Mutations in a minibinder against a Lactobacillaceae HPt domain-containing protein

Target, the HPt domain-containing protein: MNRMQQRAANYARVLNDVIEKMQSIQDDLNPKFEKIKTALAAGNLTAMKSSEYLKIQGDFQRGTDDYGKLAEKLHSVKAPAKLMGIHLSLVQALQNYTQACQNMIESMKDDRTVDESAFQAAEEAQDLYLDKISKYLMKMGQLSQ

Starting binder, 63 residues: STERRERTLNTLEGYFVVLVMNLIEVDGSDELRELLSRFMAKFDEDTKAAVERAKKTLAEARS

The predicted pose of the binder on its target:
């Protein structure tokens, strides 16, 4: 396999791993996220057991740390030359998604109160950067033809 | 929302598959073909639909 073939294959492998792990993390965290949102909407977050709330915080932190590791892995891989510019944009979008996840955790206080404005802003940023990741993958498809 | 996030991940899977298909046309490596084969074996109907939508979107943008 020549260097061009090896570079493209390695890039695809790393990108697949990142996408699969993003899906796995989201599948794990979504039900927990819905519990927090439901409790916020009902105005009764303090009715949730302290141990359950703290576990959800911890699970969010572990998932956020894992997103950060995925961003580092993606940044370290050498993209095909045609894709280098859009690859760096993809890395930045994943980094920004990770920061939005961290901002959400920080809005959740240890005493089971939530800065709801910060929580909502973080959720909106998460949605924005997931959309950007999708669009950058679309542009990679355009550029790789 | 959870539904939006699921849709976004489904859409980006579609674009990823098309990217791999395009790289195969340029590169042609057995490793890329094996990677694509593993993806296609895992796909449900929603993912197959996302791939077809991605192909259509990219074909239209090319013209």
């Amino acid at each position: 396999m020549n260097r061009m073939q090896q570079r493209a294959a390695n890039y695809a492998r790393v990108l697949n791993d990142v996408i699969e792990k993003m899906q796995s993390i989201q599948d794990d965290l979504n039900p927990k996220f819905e519990k927090i949102k439901t409790a916020l909407a009902a105005g009764n977050l303090t009715a949730m057991k302290s141990s359950e709330y703290l576990k959800i915080q911890g699970d969010f932190q572990r998932g956020t740390d894992d997103y950060g590791k995925l961003a580092e892995k993606l940044h370290s891989v050498k993209a095909p030359a045609k894709l280098m510019g859009i690859h760096l944009s993809l890395v930045q979008a994943l980094q920004n998604y990770t920061q939005a996840c961290q901002n959400m955790i920080e809005s959740m206080k240890d005493d089971r109160t939530v800065d709801e404005s910060a929580f909502q802003a973080a959720e909106e940023a998460q949605d924005l950067y997931l959309d950007k990741i999708s669009k950058y993958l679309m542009k990679m498809g355009q550029l790789s033809q | 929302s959870t539904e939006r996030r699921e849709r976004t991940l489904n859409t980006l899977e579609g674009y990823f598959v098309v990217l791999v298909m395009n790289l195969i046309e340029v590169d042609g490596s057995d490793e890329l073909r094996e990677l694509l084969s593993r993806f296609m074996a895992k796909f449900d109907e929603d993912t197959k639909a996302a791939v077809e939508r991605a192909k259509k979107t990219l074909a239209e943008a090319r013209s």

The site ran along the target's helices, mixing hydrophobic patches with polar and charged residues. Binder helix 1 supplied most of the contacts, with helices 2 and 3 alongside. All structures and binding outcomes here were computed, not measured. Each round mutated the parent sequence, meaning the best binder so far.

Round 1. R5G removed a helix 1 arginine that hydrogen-bonded to target Gln26 and Gln126, lay against Phe33 and Leu130, and formed a salt bridge with Asp127. The predicted effect was to weaken binding. No reliable pose emerged, probably because glycine could replace none of the side chain's interactions.

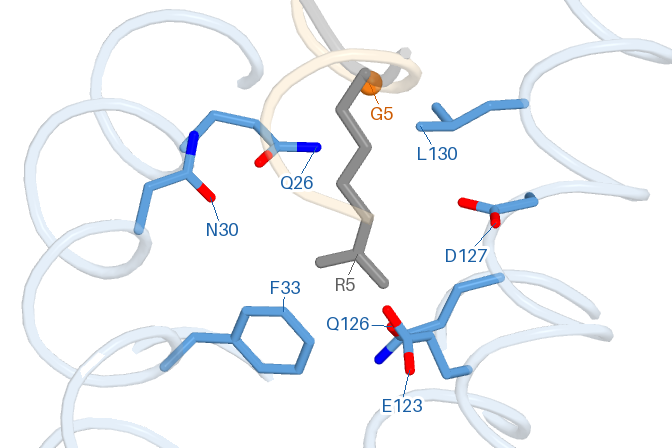
R5G near target Gln26, Gln126, Asp127 and Leu130, with the old side chain gray, the new residue orange and target residues blue. Dashes in these pictures mark polar contacts in a single prediction; the discussion ignores those that don't recur across predictions.

Round 2. D27L replaced an aspartate that touched target Gln5 from the end of helix 1. Predicted binding came out far stronger than for the parent sequence, and D27L was carried forward. Leu27 kept the contact and added a backbone hydrogen bond to Gln5, while binder Glu31 reached target Met1. An uncharged residue may have seated this end better.

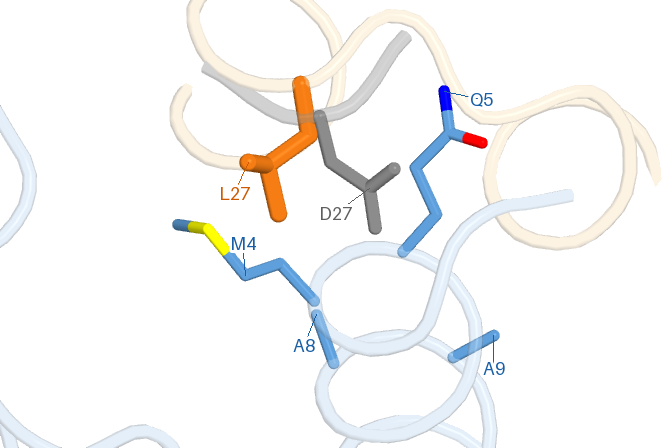
D27L beside target Met4, Gln5, Ala8 and Ala9.

Round 3. L58D changed a helix 3 leucine resting on target Met138, Gly141 and Gln142. The binder was predicted to hold the target far less firmly. Its placement was uncertain, but burying a carboxylate against methionine was a likely cost.

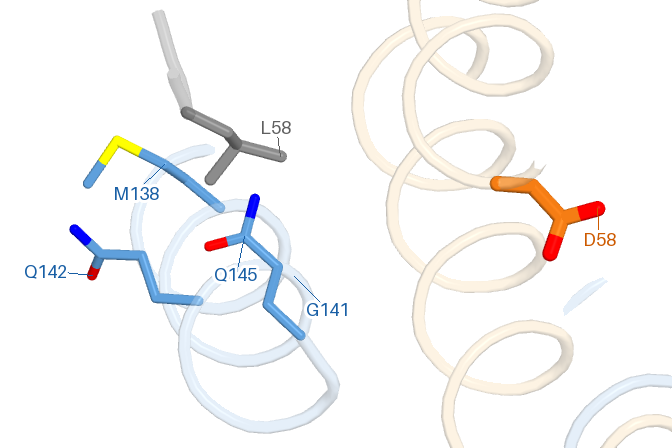
L58D laid onto the earlier pose, near target Met138, Gly141 and Gln142.

Round 4. E31Q altered a helix 2 glutamate that touched target Met1 and Ala9 and formed a salt bridge with Arg13. The mutation greatly weakened predicted binding. Gln31 still met Met1 and Ala9 but lost the bridge, suggesting that the charge mattered, since the shape hardly changed.

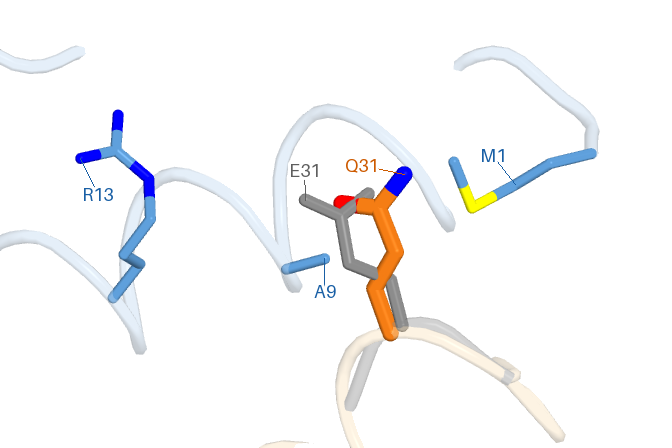
E31Q with target Met1, Ala9 and Arg13.

Round 5. Y15L/F16Y changed neighbours in helix 1: Tyr15 lay on target Leu137 and Met138, and Phe16 on target Ala12, Leu15, Asn16 and Ile19. Computed binding came out far weaker than for the parent sequence. No dependable pose was found. Losing one ring or crowding a hydroxyl onto the other could have been responsible.

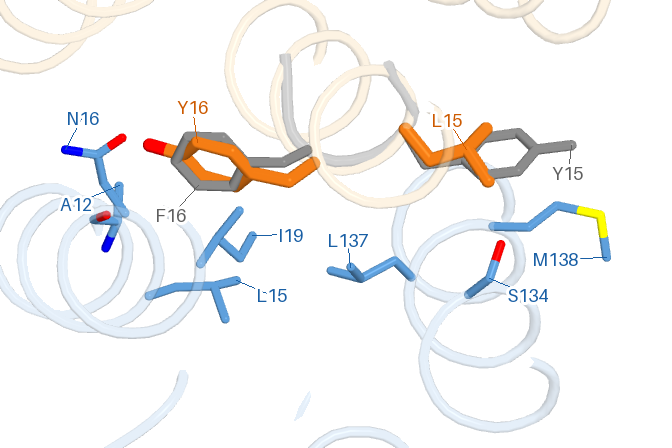
Y15L/F16Y laid onto the earlier pose, near target Leu15, Ile19, Leu137 and Met138.

Round 6. L32M replaced a helix 2 leucine seated on target Ala8 and Ala9. The modelled binder held the target far less firmly. It could not be placed with confidence; perhaps the shallow alanine patch suited compact leucine better than a longer, flexible chain.

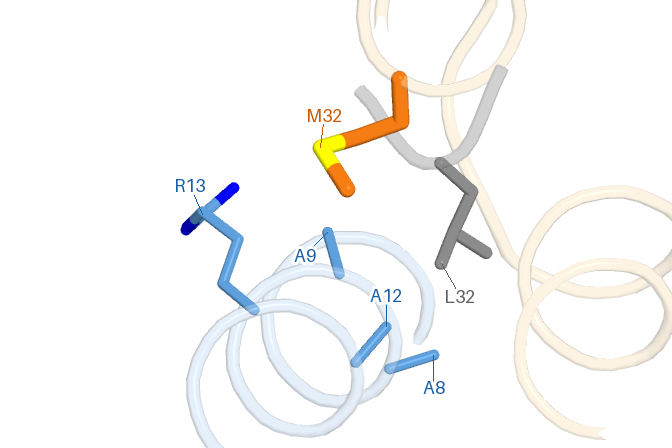
L32M beside target Ala8, Ala9, Ala12 and Arg13.

Round 7. R5F/E13G changed binder Arg5, whose polar partners were target Gln26, Gln126, Asp127 and the Glu123 backbone, and binder Glu13, which only grazed target Ile19 and Gln23. Together they sharply weakened predicted binding. Phe5 lay against target Gln26, Tyr97 and Leu130 without polar bonds, and Gly13 made no lasting contact. Losing arginine probably hurt, as in round 1, though glycine may also have loosened the helix.

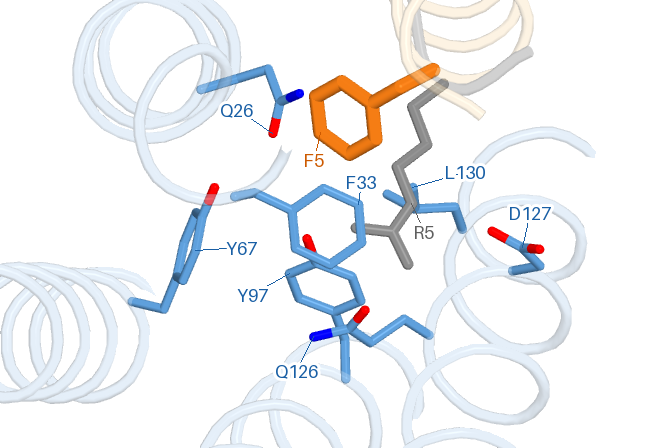
R5F among target Gln26, Tyr97, Asp127 and Leu130.

Round 8. E13N changed only that helix 1 glutamate at the edge of target Ile19 and Gln23. Predicted binding came out about equal to that of the parent sequence, which was retained. Asn13 brushed the same residues, suggesting that the charge contributed little.

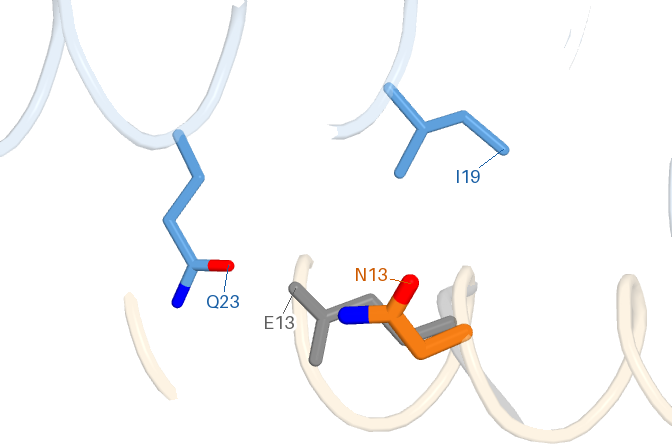
E13N beside target Ile19 and Gln23.

Round 9. F16N replaced the binder ring that covered target Ala12, Leu15, Asn16 and Ile19. The binder was predicted to hold on far less firmly. No trustworthy pose resulted, and a small polar amide presumably could not cover this largely hydrophobic patch.

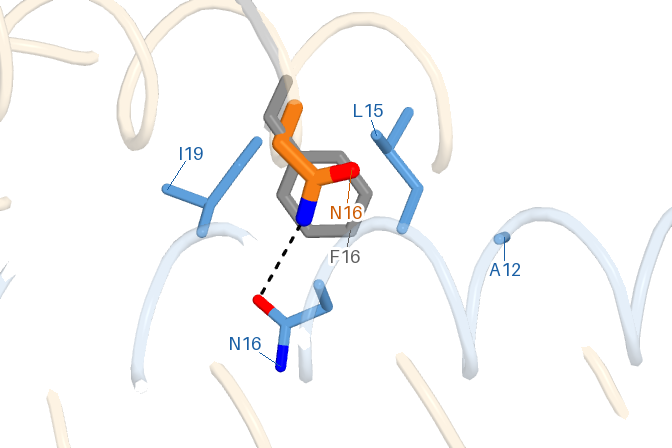
F16N with target Ala12, Leu15, Asn16 and Ile19.

Round 10. L12I swapped in the isomer of a helix 1 leucine that contacted target Ile19, Ile133, Ser134 and Leu137. The effect was to strengthen predicted binding greatly, and L12I joined D27L in the parent sequence. Ile12 traded target Leu137 for Leu130 and kept the rest. Branching nearer the backbone may have fitted better, though the contacts did not explain so large a gain.

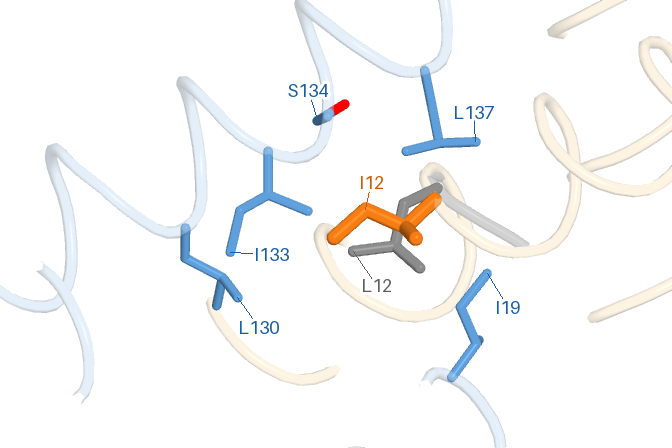
L12I among target Ile19, Leu130, Ile133, Ser134 and Leu137.

Round 11. L32W put tryptophan in place of the leucine on target Ala8 and Ala9. Computed binding came out far weaker than for the parent sequence. Trp32 kept only Ala9. Binder Val20 gained target Ala12, but distant helix 1 contacts with target Met22, Asn30 and Glu123 disappeared, suggesting that the bulky ring displaced the binder.

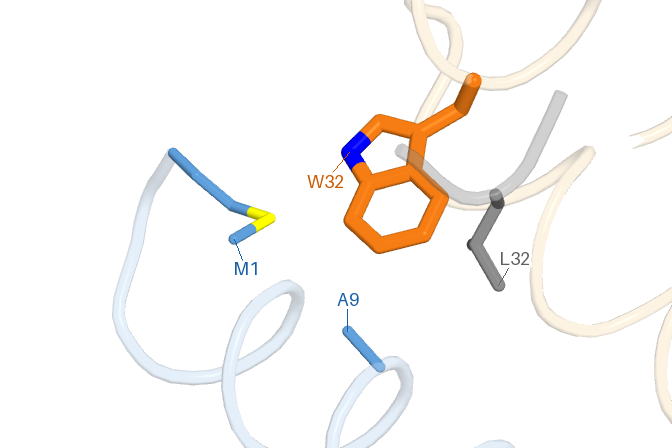
L32W near target Met1 and Ala9, with the old binder laid onto the new pose.

Round 12. R4P/F16H changed binder Arg4, salt-bridged to target Asp131, and binder Phe16, on the patch around target Leu15 and Ile19. The modelled binder held the target much less firmly. Its pose was unresolved. Proline could have disturbed the helix as well as removing the bridge, and histidine was perhaps too polar, but their effects were not separated.

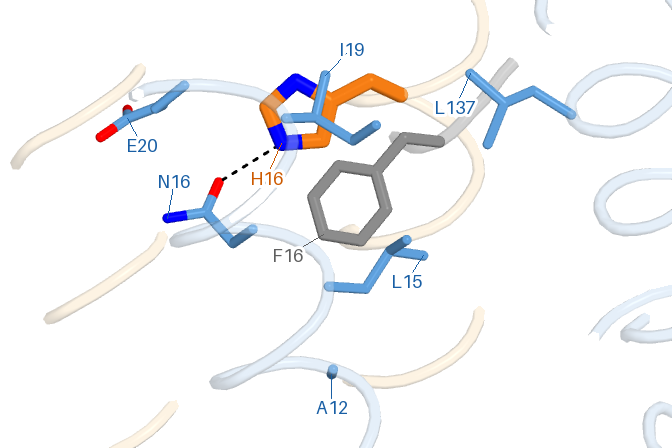
F16H near target Ala12, Leu15, Asn16 and Ile19.

Round 13. L19P replaced a helix 1 leucine lying against target Met140. The mutation greatly weakened predicted binding. No reliable placement followed. Proline lacks the backbone hydrogen that a helix needs, so it probably distorted the main binding helix.

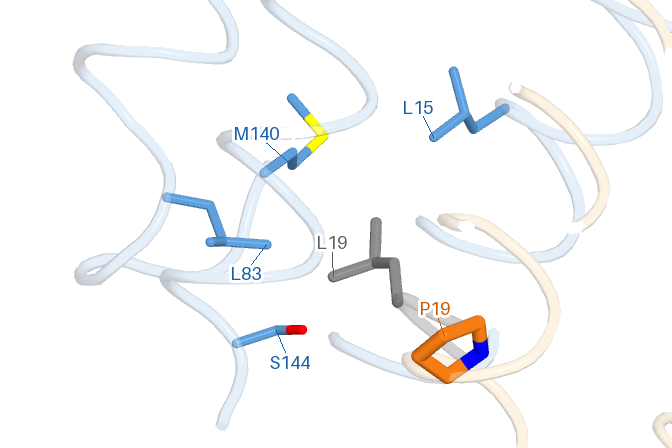
L19P with target Leu15, Leu83, Met140 and Ser144.

Round 14. N22S shortened a helix 1 asparagine that hydrogen-bonded to target Ser144 and the Gly141 backbone and touched Gln145. Predicted binding came out weaker than for the parent sequence. Ser22 touched Ser144 but made neither bond, probably for lack of reach. Binder Arg62 also lost target Gln145, although binder Ile12 gained target Leu137.

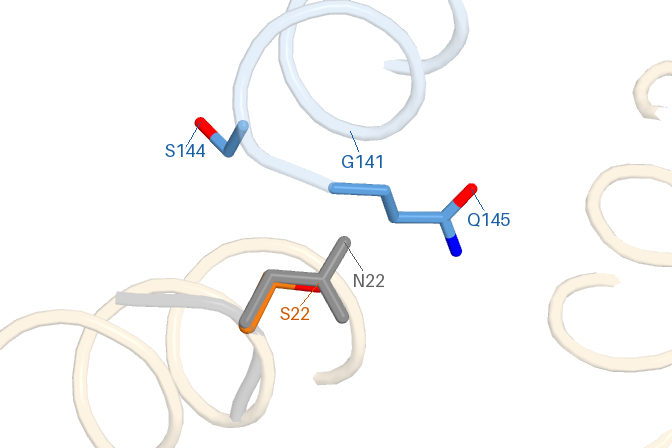
N22S beside target Gly141, Ser144 and Gln145.

Round 15. L32F substituted phenylalanine for the leucine over target Ala8 and Ala9. The binder was expected to hold the target far less firmly. Phe32 left both alanines for target Met1. Helix 1 gained contacts with target Ala8, Asp131 and Leu137 but lost others with Ala12, Met22 and Gln23, as though the ring had forced a shift.

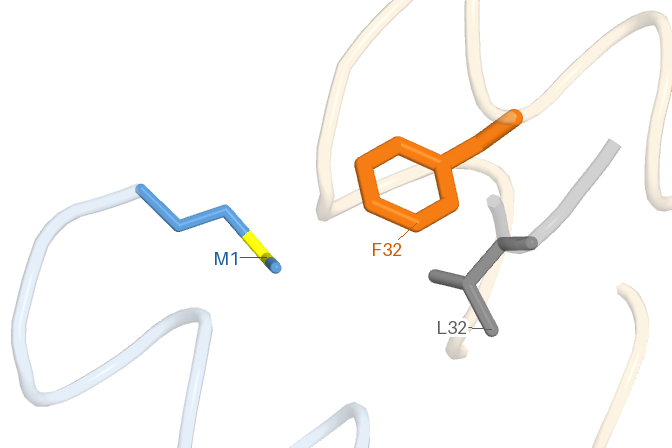
L32F near target Met1, with the old binder laid onto the new pose.

Round 16. Y15Q replaced the tyrosine resting on target Leu137 and Met138. The computed effect was to weaken binding sharply. Gln15 reached both residues but likely covered them less well than a ring. Binder Ile12 and Thr57 gained contacts on that patch, while hydrogen bonds from binder Arg5 to target Glu123 and binder Asn22 to target Ser144 were lost.

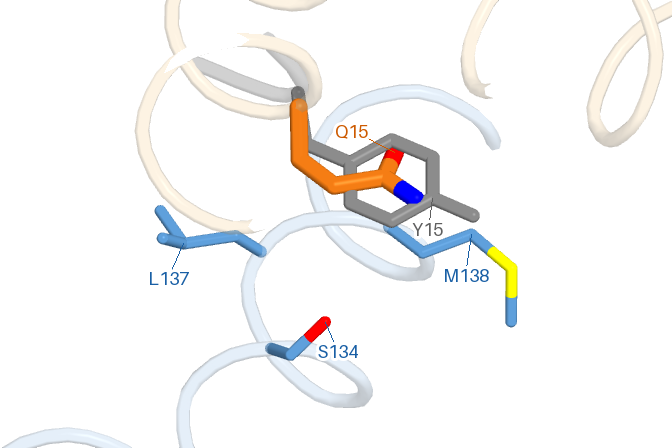
Y15Q with target Ser134, Leu137 and Met138.

Round 17. E13M/F39V changed binder Glu13, which by then hydrogen-bonded to target Gln23, and binder Phe39, which leaned on target Asn16 from helix 2. Predicted binding came out stronger than for the parent sequence, and both mutations were kept. Met13 settled against target Ile19, while Val39 only skimmed target Asn16 and Glu20. The added hydrophobic contact may have helped, but neither mutation was tested alone.

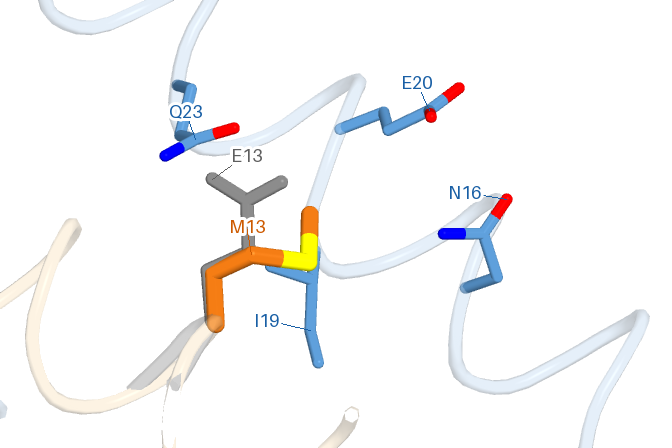
E13M near target Asn16, Ile19, Glu20 and Gln23.

The best design carried L12I/E13M/D27L/F39V and was predicted to bind far more strongly than the start, with a confidently modelled interface.

Final binder: STERRERTLNTIMGYFVVLVMNLIEVLGSDELRELLSRVMAKFDEDTKAAVERAKKTLAEARS

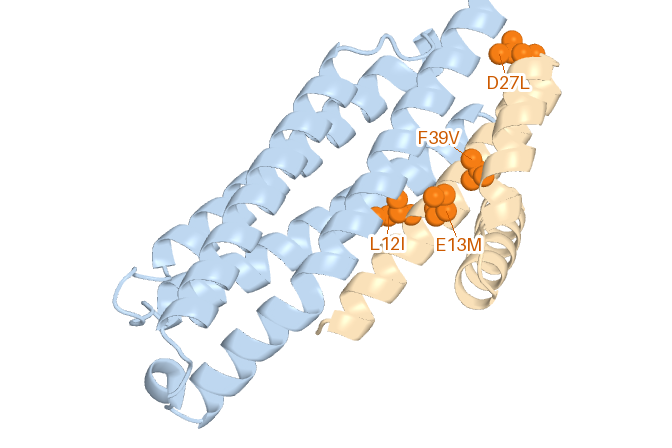
The final complex, with the target pale blue, the binder pale orange and side chains that differ from the start as orange spheres.

Against this target, the predictions favored a closely fitted hydrophobic face on binder helix 1: Ile12 between target Ile19 and Ile133, Tyr15 over target Leu137 and Met138, and Phe16 against target Leu15 and Ile19. Leucine suited binder positions 19, 27, 32 and 58, though 19 was compared only with proline. Binder Met13 and Val39 were favored as a pair.

Around that face, they favored binder Arg5 near target Gln126 and Asp127, binder Asn22 bonding to target Gly141 and Ser144, and glutamate at binder position 31, although its salt bridge to target Arg13 was absent from the final model. In the binder, they disfavored polar amides in place of the rings at 15 and 16, a negative charge at 58, longer or bulkier side chains at 32, and proline within helix 1.